The binder covers a patch of helices and loops on a DUF6869 domain-containing protein from Pseudomonadota. This surface mixes exposed hydrophobic side chains, including tryptophans, with charged and polar groups, and facing it is a 63-residue minibinder with four helices. All structures and all changes in binding described here come from computation, not from experiment.

Target sequence: MALTEIDRTAWISAYIKAQSSPQPVIADHPCWWAIERFMDLDQLDSAEDAWSAILGVLERRPAARVLQLLAAGPLEDLIHYWGPHFIERIEETARENAQFRALLNGVWQSSTSDIWSRVRRAALGDCS

Starting binder: MTYEEKIEKYILHNLIAQKVVETGGDISNFKSIVGKTKEEAFEIVKKKYPERYKELLKEMLEQ

Backbone model:
């Protein structure tokens, strides 16, 4: 199903609700689908949807726990599988958005050394 | 990654967060508490919470 603004908003809201739980939500939780949806990065369209949703979650300024899980899960996966496709957008967004720079600090290395070096530089920024 | 591997990663990330909280660490910078690499962090929490790890795997992957 193509990502509409209504679908995007529902995904963002469900993700935040799920990851705000003090215990890990499991498959029978009504918001589990939002965590699981980030796990499907086989196609470029799904990766583009994930990029949009990550930015949407960040815009909501959720608690630090949610942001750390977002960084270590969905954002790291996006960089791992689609790094060459997104790296220039990552660099641009990090220059323009201090919260996105902070989010990148939660990403583990799981990409090539070339991509990882650019992610680290983007995360550190020039105070920009 | 297989679906099972994706679920395991989700579980391990949550256990990392649990370890950070339990050790009084700064959850906003939890990599400093559990190591510099993902593999190192995963091994640390598997050893720290072996029964919780098995329980979550069972709950999420059992038919």
């Amino acid at each position: 199903m193509a990502l509409t603004e209504i679908d995007r908003t529902a995904w963002i809201s469900a993700y935040i609700k799920a990851q705000s739980s003090p215990q890990p939500v499991i498959a029978d939780h009504p918001c589990w689908w939002a965590i699981e949806r980030f796990m499907d990065l086989d196609q470029l369209d799904s990766a583009e949807d994930a990029w949009s949703a990550i930015l949407g979650v960040l815009e909501r300024r959720p608690a630090a726990r949610v942001l750390q899980l977002l960084a270590a899960g969905p954002l790291e996966d996006l960089i791992h599988y689609w790094g060459p496709h997104f790296i220039e957008r990552i660099e641009e967004t990090a220059r323009e958005n201090a919260q996105f720079r902070a989010l990148l600090n939660g990403v583990w290395q799981s990409s090539t050394s070339d991509i990882w070096s650019r992610v680290r530089r983007a995360a550190l920024g020039d105070c920009s | 990654m297989t679906y099972e591997e994706k679920i395991e990663k989700y579980i391990l990330h949550n256990l990392i967060a649990q370890k950070v909280v339990e050790t009084g660490g700064d959850i906003s910078n939890f990599k400093s508490i559990v190591g510099k690499t993902k593999e190192e962090a995963f091994e640390i929490v598997k050893k720290k919470y072996p029964e919780r790890y098995k329980e979550l795997l069972k709950e999420m992957l059992e038919q």

Each candidate is made from the best design so far, the parent, and compared with it. Swapped residues are always the binder's, and the residues they touch are the target's.

Candidate 1 is N14→Q + T37→V. N14, in helix 1, rests on the target's P24 and hydrogen-bonds to R65, while T37, in a loop, only grazes W108. With these swaps, would the complex be more or less stable?

Prediction: Much less stable. The model cannot place the binder with confidence, so there are no new contacts to interpret and no way yet to tell which swap matters. The starting design remains the parent.

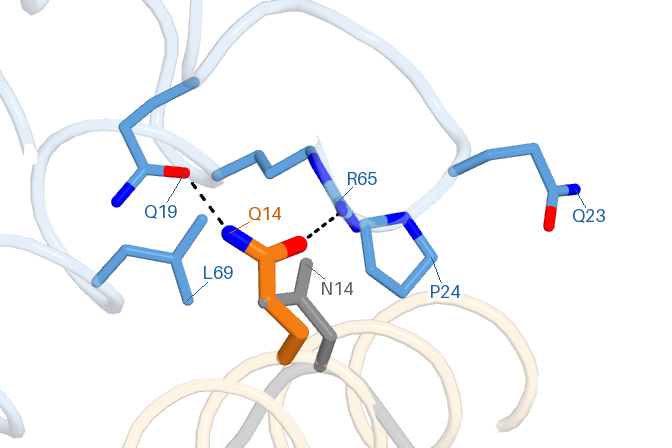
N14→Q near the target's Q19, P24, R65 and L69, with the old side chain gray, the new one orange and target residues blue. Here and below, any dashes link polar atoms that lie close in one sampled model; some don't hold up in repeat predictions, and the text doesn't count them.

Candidate 2 is N14→Q + K36→E. N14 again starts against P24 and R65, and K36, in a loop, hardly reaches W108. Does this pair do anything to binding?

Prediction: Yes, it strengthens it greatly. Q14 hydrogen-bonds to both Q19 and R65 and lies against P24 and L69, while E36 stays at the margin. Glutamine's extra methylene plausibly lets its amide reach both partners, though the swaps are not tested separately. This also casts suspicion on T37→V in candidate 1. Both swaps are carried into the new parent.

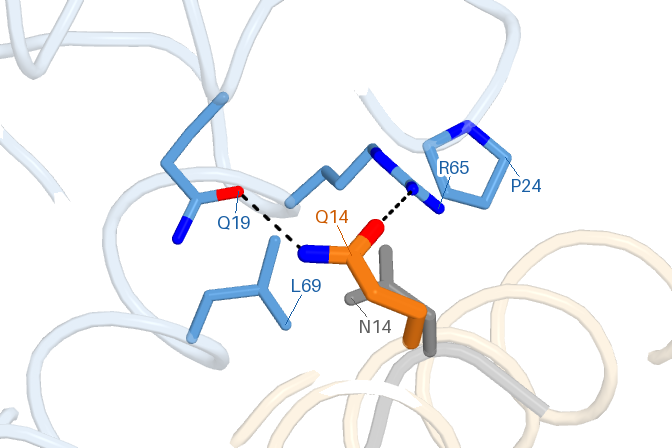
N14→Q with the target's Q19, P24, R65 and L69.

Candidate 3 is K9→R + A17→V, both in helix 1. K9 forms a salt bridge with D77, and A17 sits against L69. Does this variant weaken or strengthen the association?

Prediction: Weakens it. R9 keeps the salt bridge, and V17 touches R65 and Q68 as well as L69. The contacts reveal no loss, although β-branched valine suits a helix less well than alanine does.

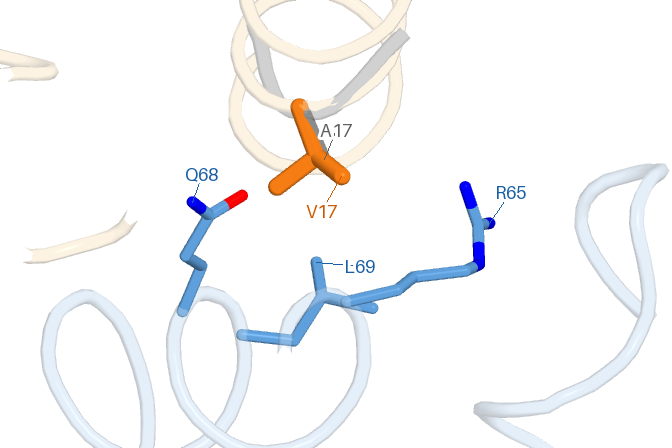
A17→V beside the target's R65, Q68 and L69.

Candidate 4 is I27→L + M60→L. I27, in a loop, leans on L103 and G106, and M60, in helix 4, lies on I26 and W32. What outcome should we expect relative to the parent?

Prediction: Likely impaired. L27 moves over to A64 and R65, and L60 keeps the methionine's partners while adding A27. Elsewhere, the binder's A17 leaves L69. Flexible methionine may fit its hydrophobic patch better than leucine, but the contacts do not settle the cause.

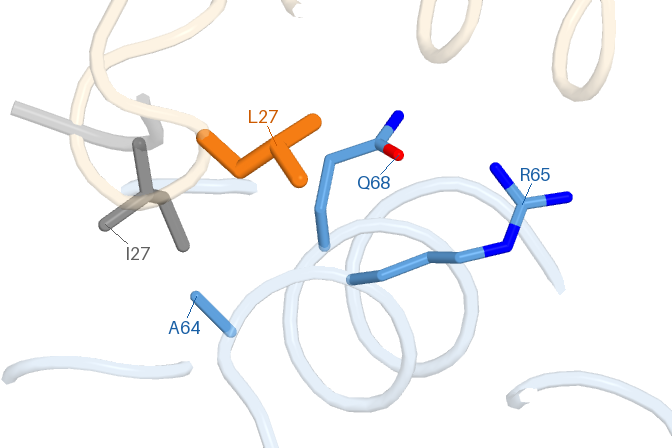
I27→L near the target's A64, R65 and Q68, with the old binder superimposed on the new pose.

Candidate 5 is Q14→N + A17→L. Q14 hydrogen-bonds to Q19 and R65 and touches P24 and L69, and A17 also touches L69. For binding, is this a gain, a loss or neutral?

Prediction: A large loss. N14 keeps P24 and R65 but no longer reaches Q19 or L69, while L17 spreads across R65, Q68 and L69. The shorter amide probably costs something, and, as in candidate 3, a larger residue at 17 may crowd the site.

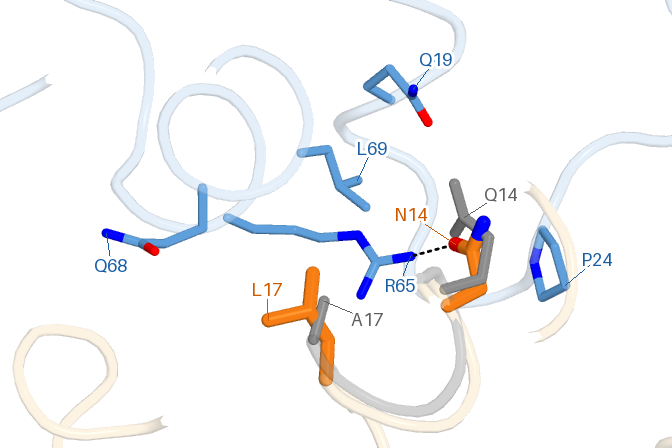
Q14→N + A17→L among the target's Q19, P24, R65, Q68 and L69.

Candidate 6 is F30→Y + E59→R. F30, in helix 2, nestles against G106 and W108, and E59, in helix 4, just brushes I26. Would the complex become more or less stable?

Prediction: Less stable. Y30 keeps both contacts, adds Q68 and hydrogen-bonds to the backbone of G106, while R59 remains peripheral. The contacts alone do not explain this. Removing water from the hydroxyl may cost more than its bond repays, or the charge reversal may be responsible.

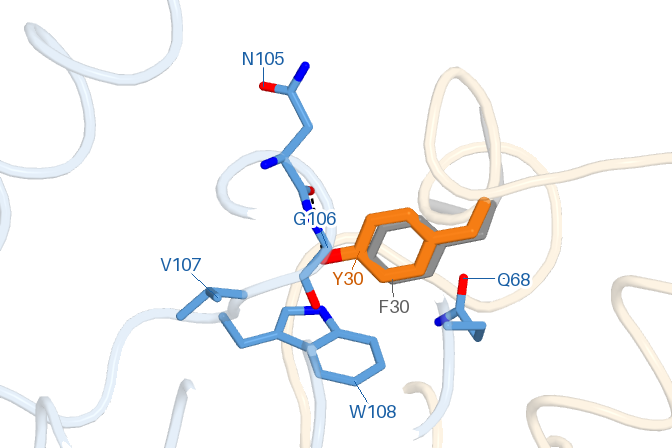
F30→Y with the target's Q68, G106 and W108.

Candidate 7 is K6→Q + V20→T, both in helix 1. K6 lies along M39 and hydrogen-bonds to its backbone, and V20 touches Q68. Do these swaps affect binding at all?

Prediction: Not really, they are about neutral. Q6 reproduces both interactions with M39, and T20 stays on Q68 and adds a hydrogen bond to it. Position 6 seems to need a long hydrogen-bond donor more than a charge. With no clear gain, neither swap is kept.

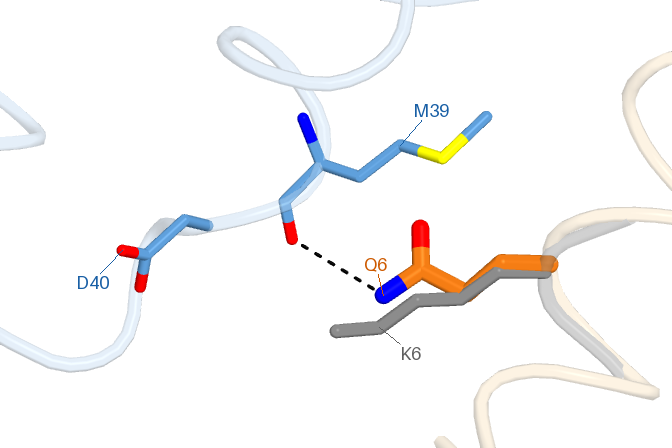
K6→Q beside the target's M39 and D40.

Candidate 8 is K6→L + I27→D. K6 holds the backbone of M39, and I27 rests on L103 and G106. Is the association weakened or strengthened?

Prediction: Weakened. L6 still touches M39, but its side chain cannot donate a hydrogen bond. D27 gives up the isoleucine's contacts and only skims N105. Either the missing bond or a charge beside a hydrophobic patch could account for the result.

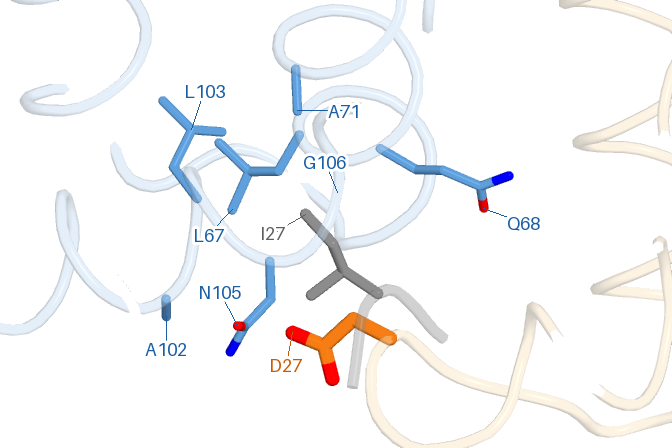
I27→D near the target's L103, N105 and G106.

Candidate 9 is Y10→F + H13→V, in the middle of helix 1. Y10 sits among W32, I35 and M39 and hydrogen-bonds to the backbone of V25. H13 rests on A72 and bonds to its backbone. How should this compare with the parent?

Prediction: Likely much impaired. F10 contacts V25, W32 and I35, and V13 contacts L69, A72 and G73, but both hydrogen bonds are gone. Covering backbone groups without offering them a polar partner is probably costly.

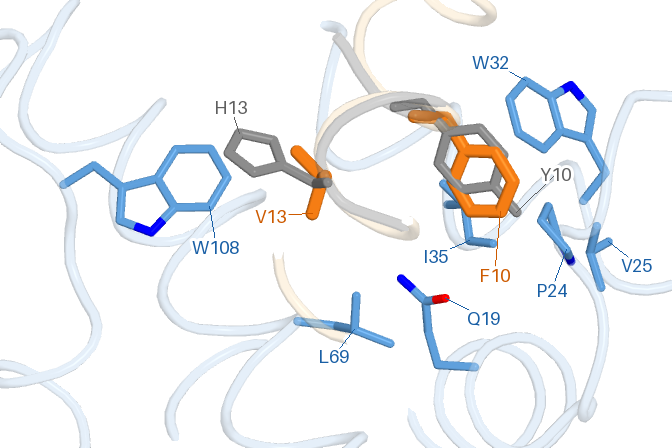
Y10→F + H13→V with the target's V25, W32, I35 and L69.

Candidate 10 is I16→F + I27→A. I16, in helix 1, presses against W108, and I27 against L103 and G106. Gain, loss or neutral?

Prediction: Loss. F16 stays on W108 without finding another partner, and A27 touches only Q68. The binder's Q14 also slips off L69. The ring may be too bulky for its space, or alanine too small to stand in for isoleucine.

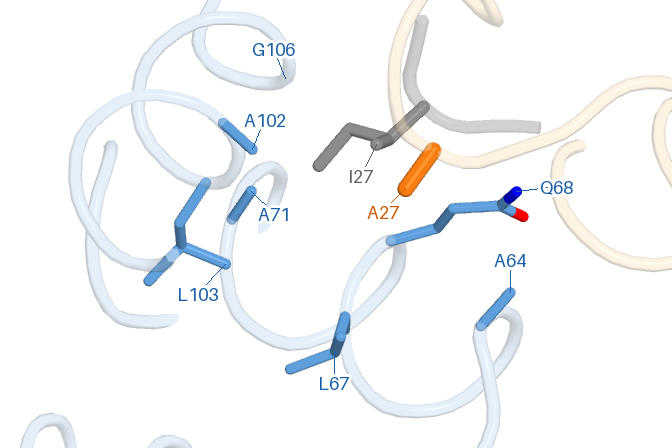
I27→A near the target's Q68, L103 and G106.

Candidate 11 is K6→Y + Q14→Y. K6 bonds to the backbone of M39, and Q14 bridges Q19 and R65. With two tyrosines in their place, would the complex be more or less stable?

Prediction: Less stable. Y6 touches I35 and M39 and bonds to the backbone of I35 instead. Y14 turns toward Q23 and P24 and bonds to the backbone of P22. These new bonds apparently do not compensate for the ones given up.

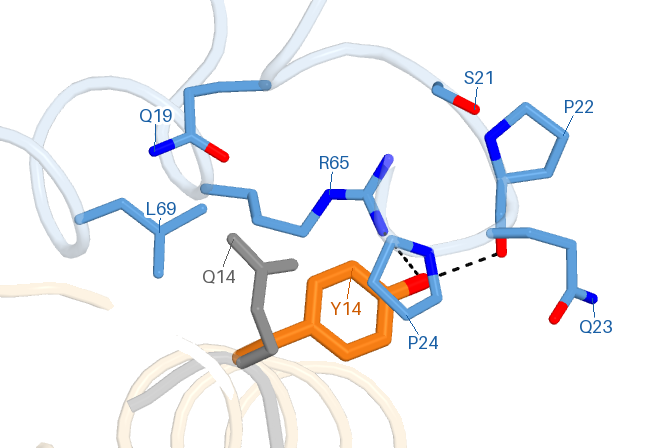
Q14→Y with the target's Q19, P22, Q23, P24 and R65.

Candidate 12 is T37→Y + K38→S. T37 is at the fringe of W108, while K38, in helix 3, lies against W108 and forms a salt bridge with E76. Does binding change?

Prediction: Yes, it weakens greatly. Y37 reaches Q109, and S38 still touches W108, but the salt bridge disappears. The binder's I27 and F30 also lose contact with G106. Serine is short and uncharged, which makes the lost pairing with E76 a likely contributor.

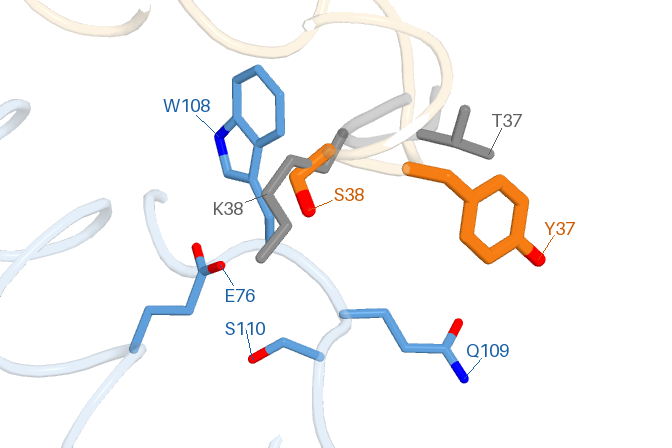
T37→Y + K38→S beside the target's E76, W108 and Q109.

Candidate 13 is I27→P + K31→S. I27 contacts L103 and G106, and K31, in helix 2, runs along W108. Does this variant weaken or strengthen the association?

Prediction: Weakens it. Neither new residue keeps a lasting contact with the target, and the binder's F30 comes away from G106. Serine probably lacks the length to cover the tryptophan, and proline may constrain the binder's loop awkwardly.

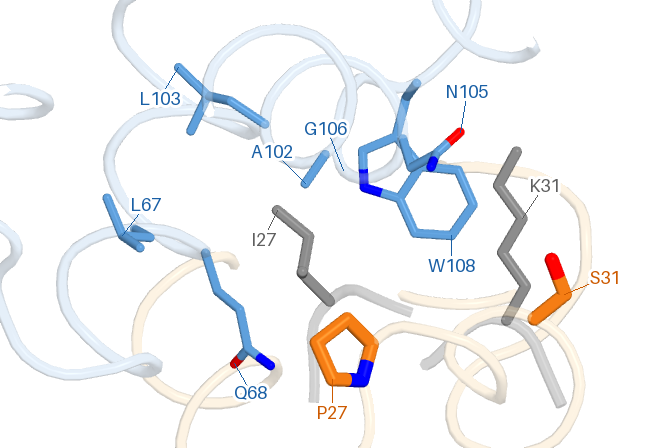
I27→P + K31→S near the target's L103, G106 and W108.

Candidate 14 is I27→L + T37→D. I27 sits on L103 and G106, and T37 makes only glancing contact with W108. What do we expect relative to the parent?

Prediction: Likely improved. L27 only brushes A64, R65 and Q68, and D37 remains marginal. Elsewhere, the binder's S28 and M1 gain backbone hydrogen bonds to Q68 and Y81, and its Y3 bonds to the target's E36, although a few packing contacts are lost. The benefit may therefore be indirect, through loop shape or seating. Since I27→L also appears in candidate 4, it does not guarantee a gain. Both swaps pass into the new parent.

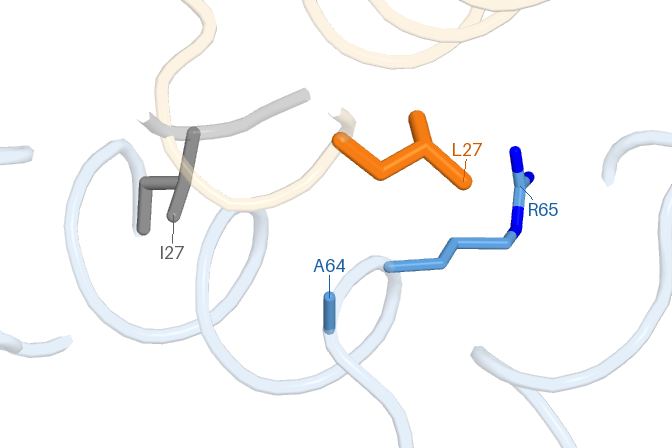
I27→L near the target's A64 and R65, with the old binder superimposed on the new pose.

Candidate 15 is S28→V + K31→Y. S28, in a loop, makes a backbone hydrogen bond to Q68. K31 now bonds to the backbones of N105 and V107 and lies on G106 and W108, though close to the like-charged R120. Is this a gain, a loss or neutral?

Prediction: A large loss. Y31 touches N105, V107 and W108 but keeps only the bond to V107. V28 loses hold of the target, and the binder's F30 loses its own backbone bond to Q68. These bonds seem to outweigh any relief of charge repulsion.

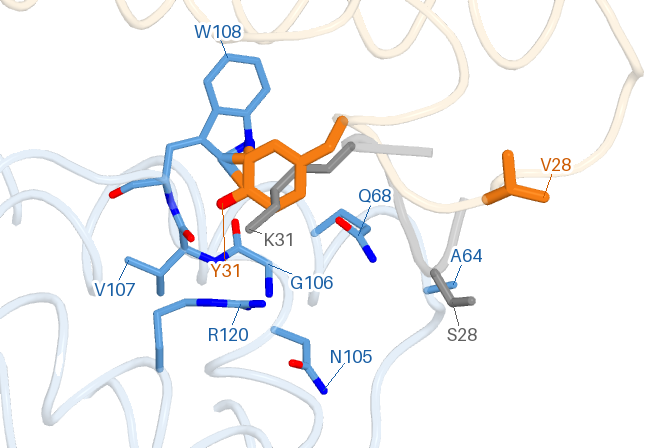
S28→V + K31→Y with the target's Q68, N105, V107, W108 and R120.

Candidate 16 is K6→N + K38→W. K6 bonds to the backbone of M39, and K38 pairs with E76 while lying on W108. Would the complex be more or less stable?

Prediction: Much less stable. N6 touches M39 without the hydrogen bond, presumably being too short where glutamine is long enough. W38 contacts E76 and W108 but cannot form a salt bridge, and the binder's S28 and F30 lose their bonds to Q68. As with serine at 38, touching W108 does not seem sufficient.

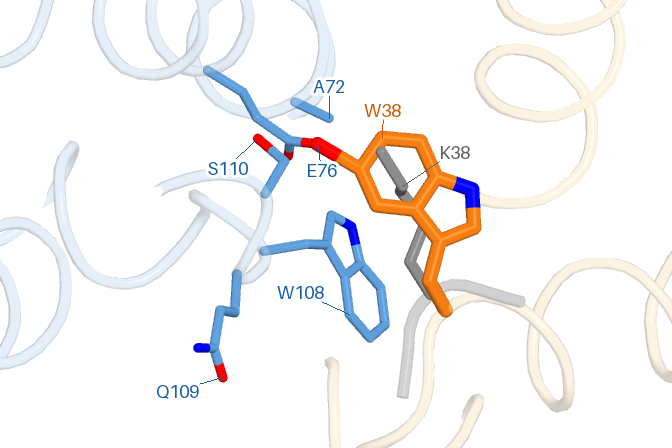
K38→W beside the target's E76 and W108.

Candidate 17 is I7→F + A17→H, both in helix 1. I7 fits against W32 and M39, and A17 in this parent scarcely meets R65. Does this pair do anything to binding?

Prediction: Yes, it weakens it greatly. The binder shifts on the target, leaving F7 without a stable contact, while H17 meets Q23 and P24 and bonds to the backbone of S21. Hydrogen bonds from the binder's M1, Y3 and K6 are lost, though K6 gains a salt bridge with the target's E36. The larger side chains probably cannot fit with helix 1 in its former place.

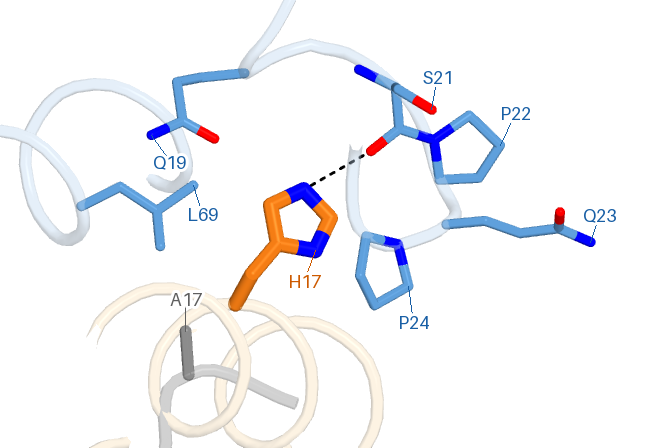
A17→H near the target's S21, Q23 and P24, with the old binder superimposed on the new pose.

The best design overall is candidate 14, which carries N14→Q + I27→L + K36→E + T37→D. It is predicted to bind far better than the starting design, and its interface is modelled with confidence.

Final binder: MTYEEKIEKYILHQLIAQKVVETGGDLSNFKSIVGEDKEEAFEIVKKKYPERYKELLKEMLEQ

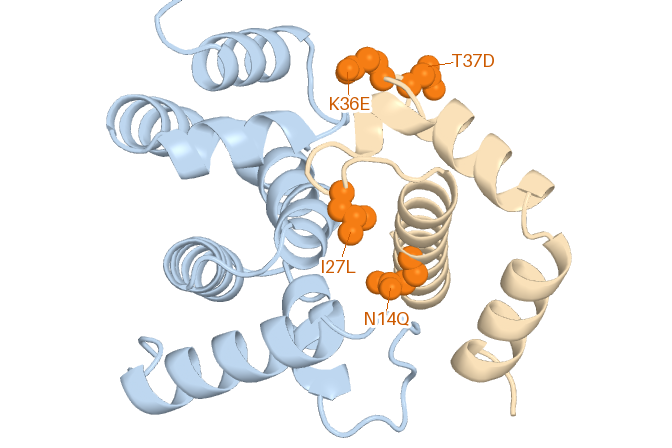
The whole final complex, with the target pale blue, the binder pale orange and side chains that differ from the start as orange spheres.

What, then, does this target want? Because the swaps come in pairs, each preference is an inference. Along helix 1, the predictions favor polar groups with the right reach: lysine or glutamine at 6 for the backbone of M39, lysine at 9 for E76 and D77, tyrosine at 10 for the backbone of V25, histidine at 13 against A72, and glutamine at 14 for Q19 and R65.

They also favor keeping the hydrophobic contacts, with the binder's I7, Y10 and M60 around the target's W32, and its I16, F30 and V34 around W108. Lysines at 31 and 38 lie along W108 too, while their charged tips reach the backbones of N105 and V107 and the side chain of E76, respectively. In the binder's loops, the best design has serine at 28 by Q68, leucine at 27 and acidic residues at 36 and 37, the last three making little direct contact.

The predictions disfavor enlarging alanine 17, putting aromatic rings at 7 or 16, placing valine or tyrosine at 37, and trading a well-placed hydrogen bond or salt bridge for extra hydrophobic contact.